Mutating a minibinder against a bacterial PIN domain

The binder covers a mostly helical surface of a bacterial PIN domain-containing protein, where leucine, valine and aromatic side chains lie among charged ones. All structures here are models, and whether a mutation helps or hurts binding is computed, with no experiment to confirm it.

Target sequence: MTLFVDTNVLLDVLAKREPFYSAAAQVWSLAERGEVKACVSAISFNNLYYIIRKAESKDKAREALRLVRDVFEPIAPDARITNQSIDSPLDDFEDAVQFHSAVRAKARYLISRDPGDFPQTGPPVLTPEEFLATWSSSESGRAK

Starting binder, 75 residues in three helices: MSILVRLAAFWLGVEHDRLRRAGRDGPGALRRTLREIRAELARDPVVTPELKRIANRELARVHRESVAAYRRRAQ

Predicted complex (target, then binder):
């Protein structure tokens, strides 16, 4: 299955932000093992770079981007996604770009710490904890 | 290499860089931070003995780089 992951979920892991870190890291681990296909917006790379460069250094920012690149497939906005995002009623433009990118990627779920920030007209939006709960039930249900 | 190992090494590097920028990266502070991250990994039930061994090797590498940086600045 394909997941689309919000920038803030990536940052929760990279910055080790409690209480969100543990579940977000488990989602990241599932993607690394290839148990799910994970996508992010290409704009997440720009945002992470500037956040981490300001907080730490250019070298740490690039190191963090390599961690993300090695696991997550970037979805680049084209003119259609850009126009959809400009015309979106969402207050946050980055969230609009992410939402329309998740639709483009045909994501089964959009993974976000703040599901209320996204429309309910696309993929279901789950927190990392909510997603893991459904994943764990599926794994347990395989027992013979 | 597991993302958990790579993240642990990344965080150690970040914390050691913060200590260095504050002028507080003495060997005791560097070692304390290393111990804290190792303890967190040891508590994680999904971390296998093999993963612990790989993580400890990578964390030791980052720690040695931080100690070297301290020694270069001290002399």
């Amino acid at each position: 299955m394909t997941l689309f992951v919000d920038t803030n979920v990536l940052l929760d892991v990279l910055a080790k932000r409690e209480p969100f870190y543990s579940a977000a890291a488990q989602v990241w681990s599932l993607a690394e093992r290839g148990e799910v296909k994970a996508c992010v917006s290409a704009i997440s790379f720009n945002n992470l770079y500037y956040i981490i460069r300001k907080a730490e250094s250019k070298d740490k920012a690039r190191e963090a981007l390599r961690l993300v690149r090695d696991v997550f497939e970037p979805i680049a906005p084209d003119a259609r996604i850009t126009n959809q995002s400009i015309d979106s009623p969402l207050d946050d433009f980055e969230d609009a770009v992410q939402f329309h990118s998740a639709v483009r990627a045909k994501a089964r779920y959009l993974i976000s710490r703040d599901p209320g920030d996204f429309p309910q007209t696309g993929p279901p939006v789950l927190t990392p904890e909510e997603f893991l709960a459904t994943w764990s039930s599926s794994e347990s249900g395989r027992a013979k | 290499m597991s993302i958990l190992v790579r993240l642990a090494a990344f965080w150690l590097g970040v914390e050691h860089d913060r200590l260095r920028r504050a002028g507080r990266d003495g060997p005791g502070a560097l070692r304390r931070t290393l111990r804290e991250i190792r303890a967190e990994l040891a508590r994680d039930p999904v971390v296998t003995p093999e993963l612990k061994r790989i993580a400890n090797r990578e964390l030791a590498r980052v720690h040695r780089e931080s100690v070297a940086a301290y020694r270069r600045r001290a002399q």

The binder's first helix makes most of the starting contacts. Its Ile3, Leu7, Phe10, Trp11 and Val14 supply nonpolar surface, while Arg6, Arg18 and Arg21 pair with target acids. From the second helix, Glu40 reaches target Lys16. Every mutation is in the binder, and each trial is built on and compared with the best design so far.

Trial 1. What happens when the first helix receives p.Ile3Phe, p.Trp11Gln and p.Gly13Glu?

Prediction: The variant underperforms in silico. Phe3 keeps target Trp28 and Glu32 but loses Ser29 and a backbone hydrogen bond. Gln11 gives up the tryptophan's contact with target Tyr21. Binder Glu13 and Asp17 gain salt bridges to target Lys60, but Glu13 also approaches Glu63. Lost aromatic packing and charge repulsion may outweigh the new pairs.

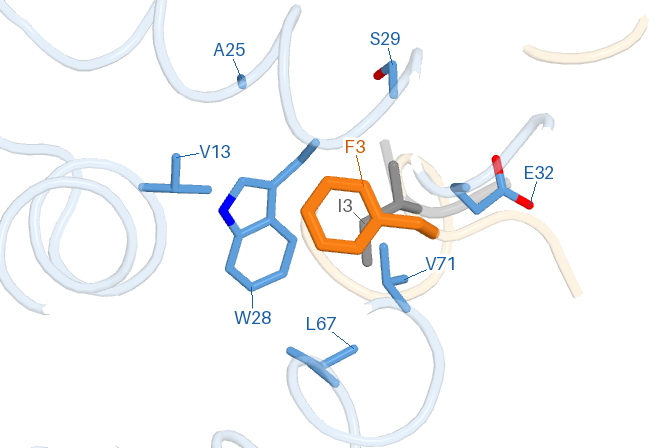
Close-up of p.Ile3Phe near target Trp28, Ser29 and Glu32, with the old side chain gray, the new one orange and target residues blue. The close-ups each come from a single predicted structure, whose polar contacts are dashed; the text goes by what most predictions agree on, which may be fewer bonds.

Trial 2. How does the binder respond to p.Met1Lys, p.Leu7Met and p.Phe10Lys?

Prediction: Predicted affinity falls sharply, and the model cannot place the binder reliably. Leu7 had rested against target Val13, and Phe10 against Leu14, Lys60, Glu63, Ala64 and Leu67. Putting a charge in that largely nonpolar spot is a plausible cause, though it is not tested alone.

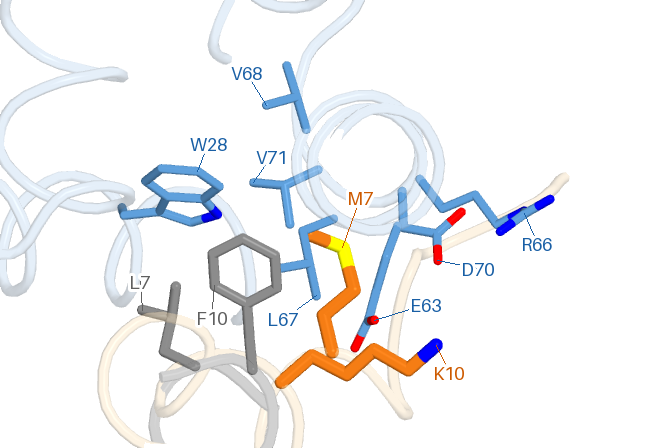
p.Phe10Lys and p.Leu7Met, overlaid on the earlier design's pose, with target Trp28, Glu63 and Leu67.

Trial 3. What comes of p.Met1Arg, p.Gly26Ser and p.Ala74Arg?

Prediction: Predicted affinity is essentially unchanged. Arg1 only grazes target Glu32, as methionine did, and the other two positions stay off the target.

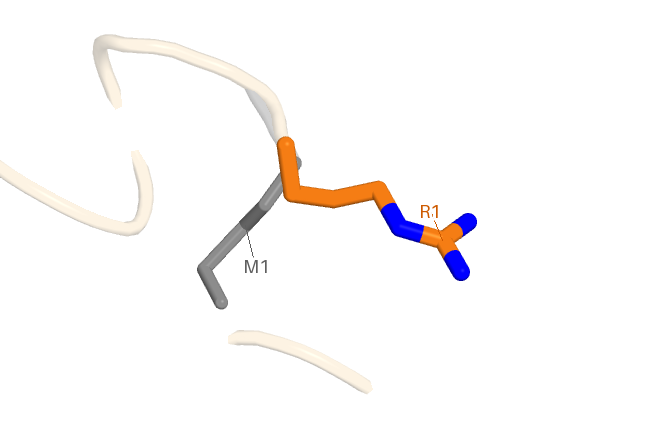
The binder around p.Met1Arg, with no target residue close enough to draw.

Trial 4. What is the effect of p.Ser2Asp, p.Asp17Asn and p.Arg21Glu?

Prediction: The variant underperforms badly in silico. Reversing the charge at binder position 21 removes a salt bridge to target Glu56, and Asp2 brings a negative charge near target Glu32. Both changes seem ill suited to these acidic sites. Asn17, like the aspartate before it, makes only a glancing contact.

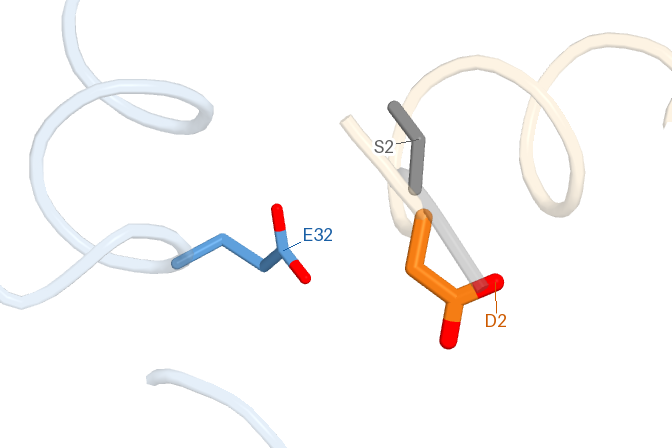
p.Ser2Asp beside target Glu32.

Trial 5. How does p.Ile54Glu, in the third helix, fare alone?

Prediction: It outperforms in silico and is carried forward. Neither side chain at position 54 engages the target, although binder Ile3 now reaches target Val71. Glutamate may favor a slightly different arrangement of the helices, but the contacts do not establish why it helps.

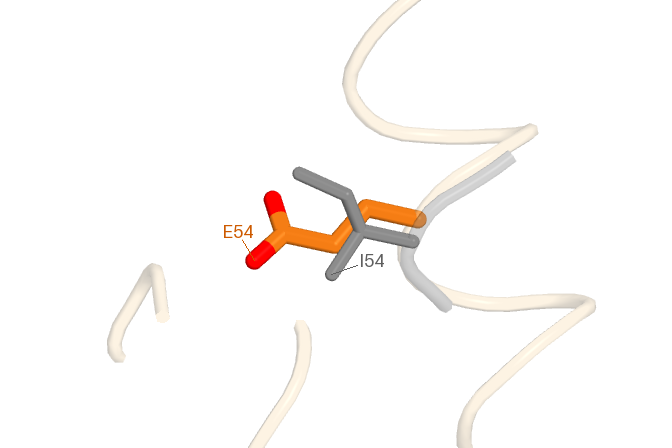
The site of p.Ile54Glu, with no target residue in drawing range.

Trial 6. What follows from p.Ile3Val, p.Leu4His and p.Arg21Pro?

Prediction: Predicted affinity drops steeply, with no dependable binding arrangement. Ile3 had touched target Trp28, Ser29, Glu32, Leu67 and Val71, and Leu4 had met Ala25 and Ser29. Valine offers less surface and histidine is more polar. Proline cannot replace the salt bridge to target Glu56 and may also distort the helix.

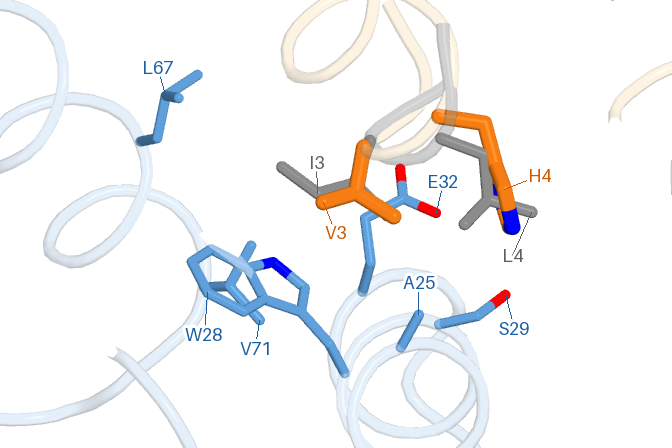
p.Ile3Val and p.Leu4His with target Ala25, Trp28, Ser29 and Glu32.

Trial 7. How do p.Arg6Gly, p.Leu7Phe and p.Arg21Lys perform together?

Prediction: They underperform by a wide margin in silico, leaving the binder's position uncertain. Glycine removes the side chain that lay along target Leu67 and paired with Asp70. Phenylalanine may crowd the space Leu7 filled by target Val13 and Trp28. Lys21 retains a positive charge, but this combination cannot show whether it substitutes for arginine.

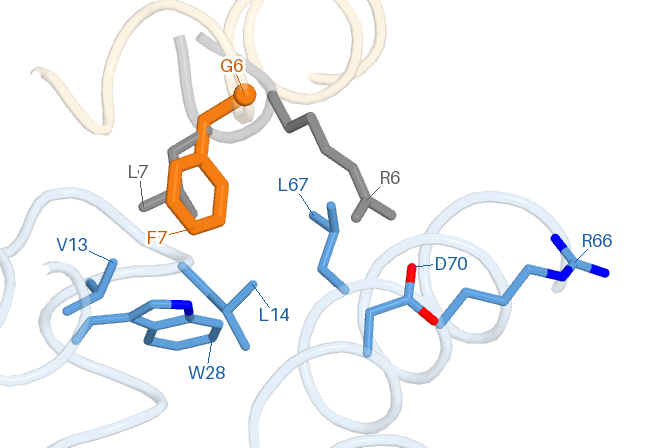
p.Leu7Phe and p.Arg6Gly with target Val13, Trp28, Leu67 and Asp70.

Trial 8. What do p.Ser2His, p.Gly13Glu and p.Arg43Lys do?

Prediction: Predicted affinity falls. His2 only brushes the target, and position 43 stays clear of it. Glu13 again pairs with target Lys60 while sitting close to Glu63. Its presence in two weaker-ranked variants suggests that the neighboring acid offsets the salt bridge.

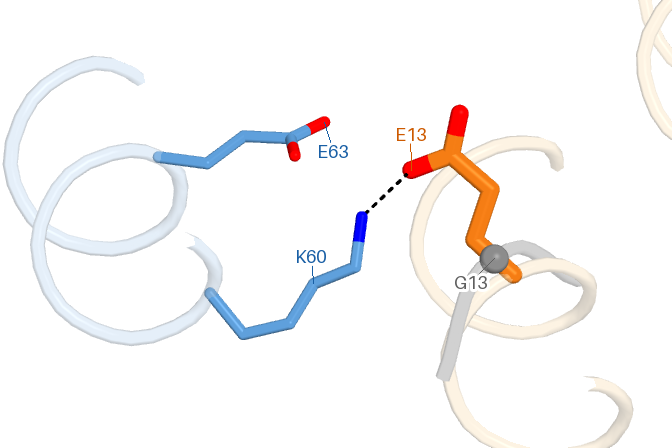
p.Gly13Glu with target Lys60 and Glu63.

Trial 9. What results from one mutation per helix, p.His16Tyr, p.Ile37Arg and p.Ala60Ser?

Prediction: Predicted affinity rises, and all three are kept. None holds a lasting contact with the target, before or after. However, the binder loop following the second helix now engages: Asp44 hydrogen-bonds to target Tyr21, and Val46 meets target Ser22. The benefit may therefore be indirect.

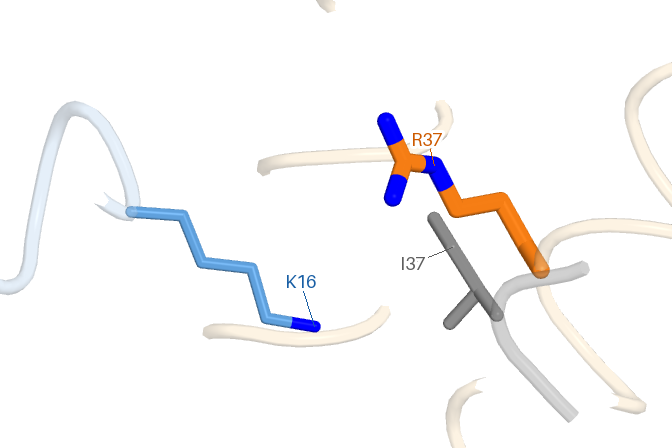
p.Ile37Arg with target Lys16.

Trial 10. How does the design take p.Leu7Lys, p.Arg21Ser and p.Arg37Glu?

Prediction: It underperforms severely in silico, and no trustworthy complex emerges. Lysine puts a charge where leucine met target Val13 and Trp28, and serine cannot form the salt bridge to target Glu56. Either could be costly, while Arg37 had no direct contact to lose.

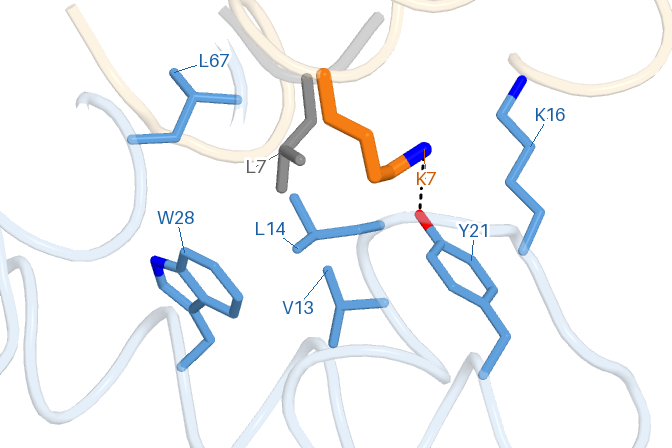
p.Leu7Lys with target Val13, Leu14 and Trp28.

Trial 11. What does the reversion p.Ser60Ala do?

Prediction: The two designs are level in silico, so Ser60 stays. Neither residue contacts the target. The gain in trial 9 thus probably comes from binder Tyr16, Arg37 or both.

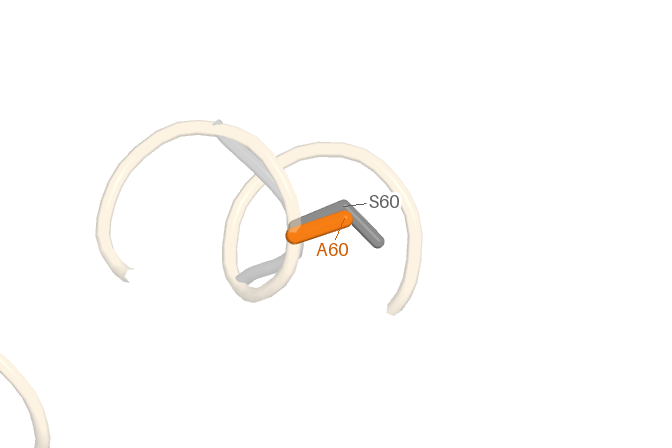
The binder around p.Ser60Ala, with no target residue near enough to show.

Trial 12. What happens with p.Ile3Leu, p.Leu7Ala and p.Asp44Asn?

Prediction: There is a large fall in predicted affinity, and the docking becomes unreliable. Leucine reshapes the side chain by target Trp28 and Val71, alanine probably leaves a gap by Val13, and asparagine removes the charge from the residue bonded to target Tyr21. Their shares cannot be separated.

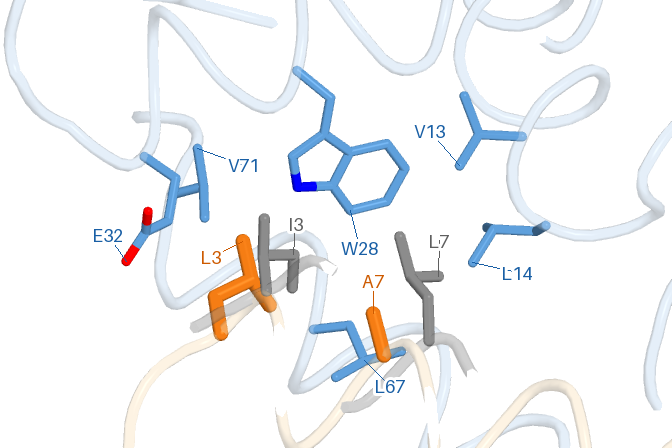
p.Ile3Leu and p.Leu7Ala with target Val13, Trp28, Leu67 and Val71.

Trial 13. What is the outcome of p.Arg6Gln, p.Asp17Ser and p.Arg21Tyr?

Prediction: The variant greatly underperforms in silico. Gln6 still lies against target Leu67 but loses the salt bridge to Asp70, and binder Tyr21 lets go of target Glu56. Ser17 remains marginal, while Ile3 and Leu7 each lose a nonpolar contact. The arginines appear to help anchor the helix at both ends.

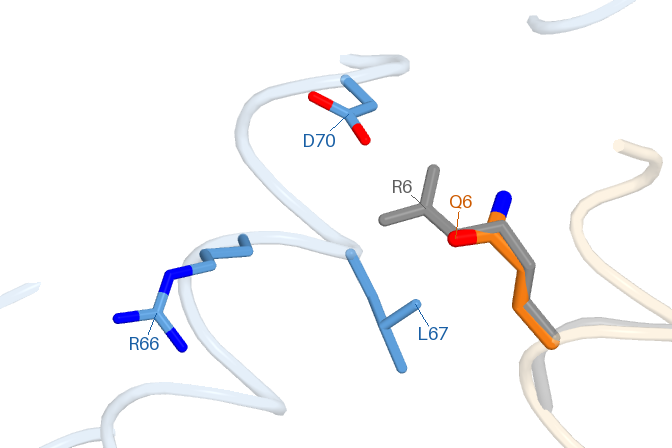
p.Arg6Gln with target Arg66, Leu67 and Asp70.

Trial 14. How do p.Leu4Met, p.Arg37Lys and p.Val46Leu compare?

Prediction: Predicted affinity holds about steady, and they are not adopted. Position 4 touches lightly with either residue, and position 37 stays positive and out of contact. Leu46 keeps target Ser22 and Gln26 but loses Ala25, and binder Leu7 slips off target Trp28, with no evident net cost.

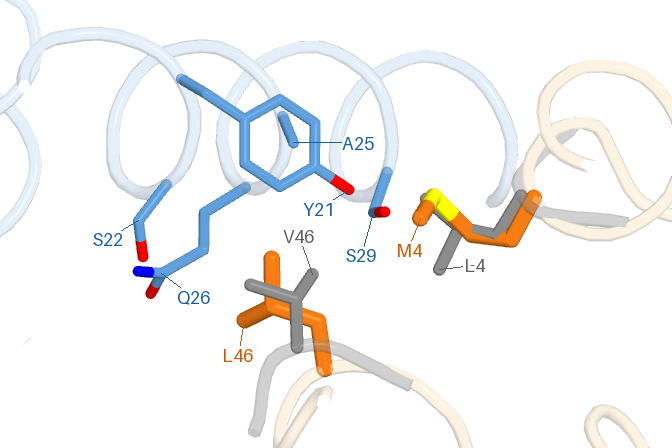
p.Val46Leu and p.Leu4Met with target Tyr21, Ser22, Ala25, Gln26 and Ser29.

Trial 15. What do p.Ser2Arg, p.Arg6Asp and p.Val46Ile bring?

Prediction: Predicted affinity falls a long way. Arg2 gains a backbone hydrogen bond with target Glu32, but Asp6 cannot pair with target Asp70, and Ile46 only skims Ser22. Binder Ile3, Leu7 and Trp11 also shed contacts, consistent with a loosened first helix.

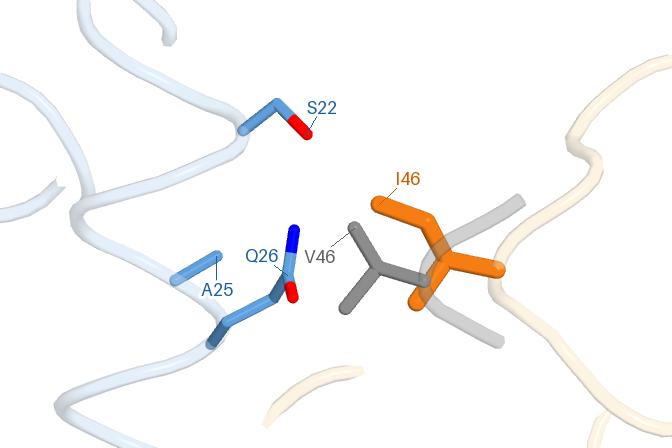
p.Val46Ile with target Ser22, Ala25 and Gln26.

Trial 16. How does the combination p.Ile3Phe, p.Glu36Arg and p.Val47Phe fare?

Prediction: It outperforms in silico and becomes the best design so far. Phe3 lies against target Trp28, Ser29 and Glu32 and keeps the backbone hydrogen bond, though it gives up Leu67 and Val71. Arg36 stays off the target, and Phe47 grazes target Tyr21, which Val46 now also contacts. Binder Leu7 trades target Trp28 for Leu14, and Trp11 loses Val13. No single mutation can claim the gain, but Phe3 looks less likely to have caused the loss in trial 1.

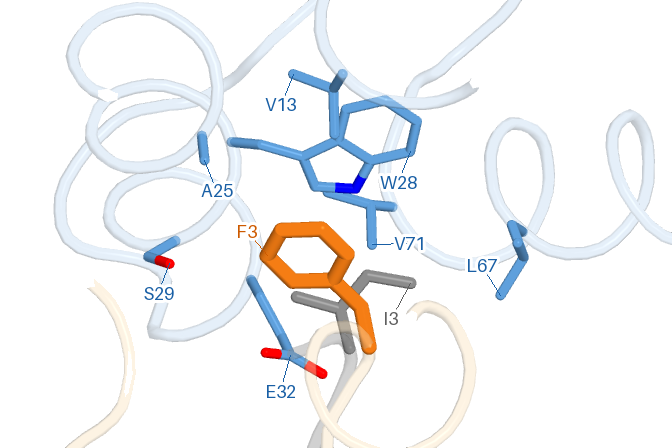
p.Ile3Phe with target Trp28, Ser29, Glu32, Leu67 and Val71.

Trial 17. What does p.Asp44Ser do by itself in the loop?

Prediction: Predicted affinity falls. Asp44 had formed a salt bridge with target Lys16 and both touched and hydrogen-bonded to target Tyr21. The shorter, neutral serine does none of this. Binder Glu40 picks up target Lys16 and other contacts shift, apparently without making up the loss.

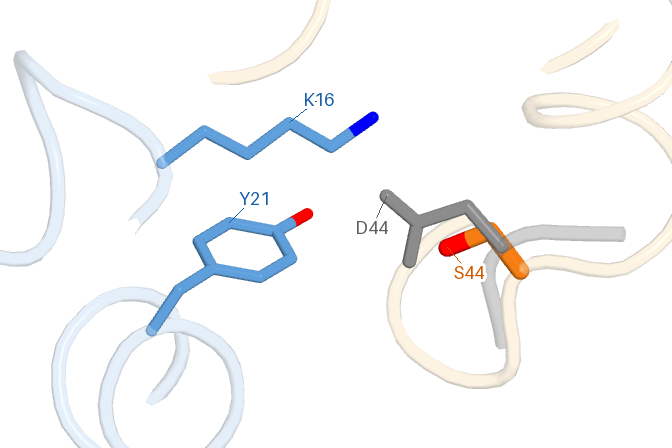
p.Asp44Ser with target Lys16 and Tyr21.

Trial 18. What comes of p.Trp11Gln, p.Val14Ile and p.Pro27Glu?

Prediction: The variant underperforms in silico. Gln11 hydrogen-bonds to the backbone of target Val13 and Leu14 but again loses Tyr21, as does binder Val46. Ile14 keeps valine's contacts with target Glu56 and Lys60, and position 27 makes none. An extra hydrogen bond seems a poor exchange for the indole ring.

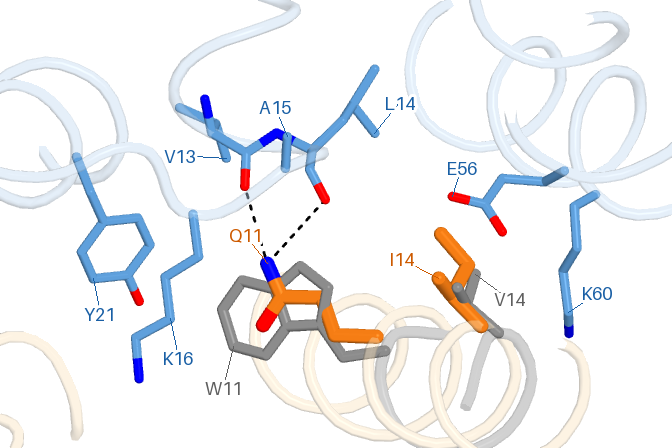
p.Trp11Gln and p.Val14Ile with target Val13, Leu14, Lys16, Tyr21, Glu56 and Lys60.

Trial 19. What is the effect of p.Val14Ile with p.Asp17Glu and p.Gly26Ser?

Prediction: It ties in silico and is not carried forward. Glu17 stays against target Lys60 and gains a hydrogen bond to Ser57 but approaches Asp59, effects that may cancel. Ser26 makes no contact. Ile14 again matches valine, which points further toward Gln11 as the liability in trial 18.

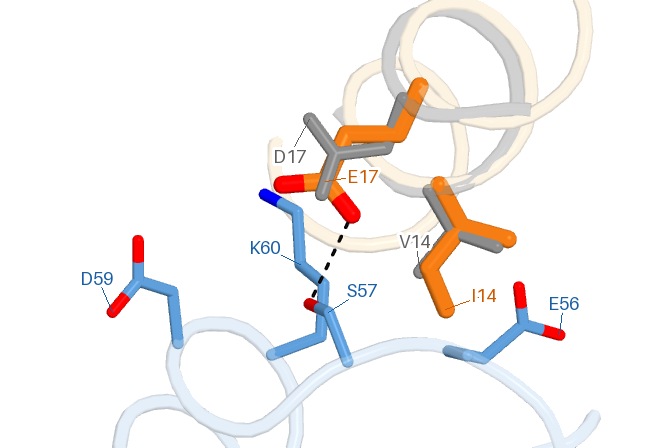
p.Asp17Glu and p.Val14Ile with target Glu56, Ser57, Asp59 and Lys60.

The best design overall comes from trial 16. It far outperforms the start in silico, with a confidently modelled interface, and carries p.Ile3Phe, p.His16Tyr, p.Glu36Arg, p.Ile37Arg, p.Val47Phe, p.Ile54Glu and p.Ala60Ser.

Final sequence: MSFLVRLAAFWLGVEYDRLRRAGRDGPGALRRTLRRRRAELARDPVFTPELKREANRELSRVHRESVAAYRRRAQ

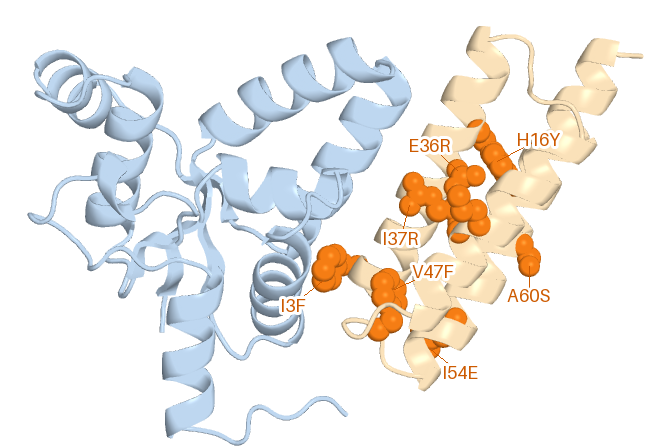
The final complex, with the target pale blue, the binder pale orange and side chains that differ from the start as orange spheres.

The predictions favor a helix with a nonpolar face and arginines toward both ends. On the binder, that means phenylalanine or isoleucine at position 3 by target Trp28, Leu7 by Val13 and Leu14, Phe10 by Ala64 and Leu67, and Trp11 by Lys16 and Tyr21. Valine or isoleucine fits position 14. Binder Arg6 pairs with target Asp70, and Arg18 and Arg21 with Glu56. Every variant replacing Arg6, Leu7, Phe10 or Arg21 ranks far lower, though always with other mutations present, and Arg18 is untested.

In the binder's loop, the models favor Asp44 against target Lys16 and Tyr21, a preference supported by a single mutation, with valine or leucine at position 46. Positions away from the interface can also help, as Glu54 does. The predictions argue against charges in the nonpolar face, glutamine in place of Trp11, loss of the paired arginines, and acids at binder positions 2 and 13, next to target Glu32 and Glu63.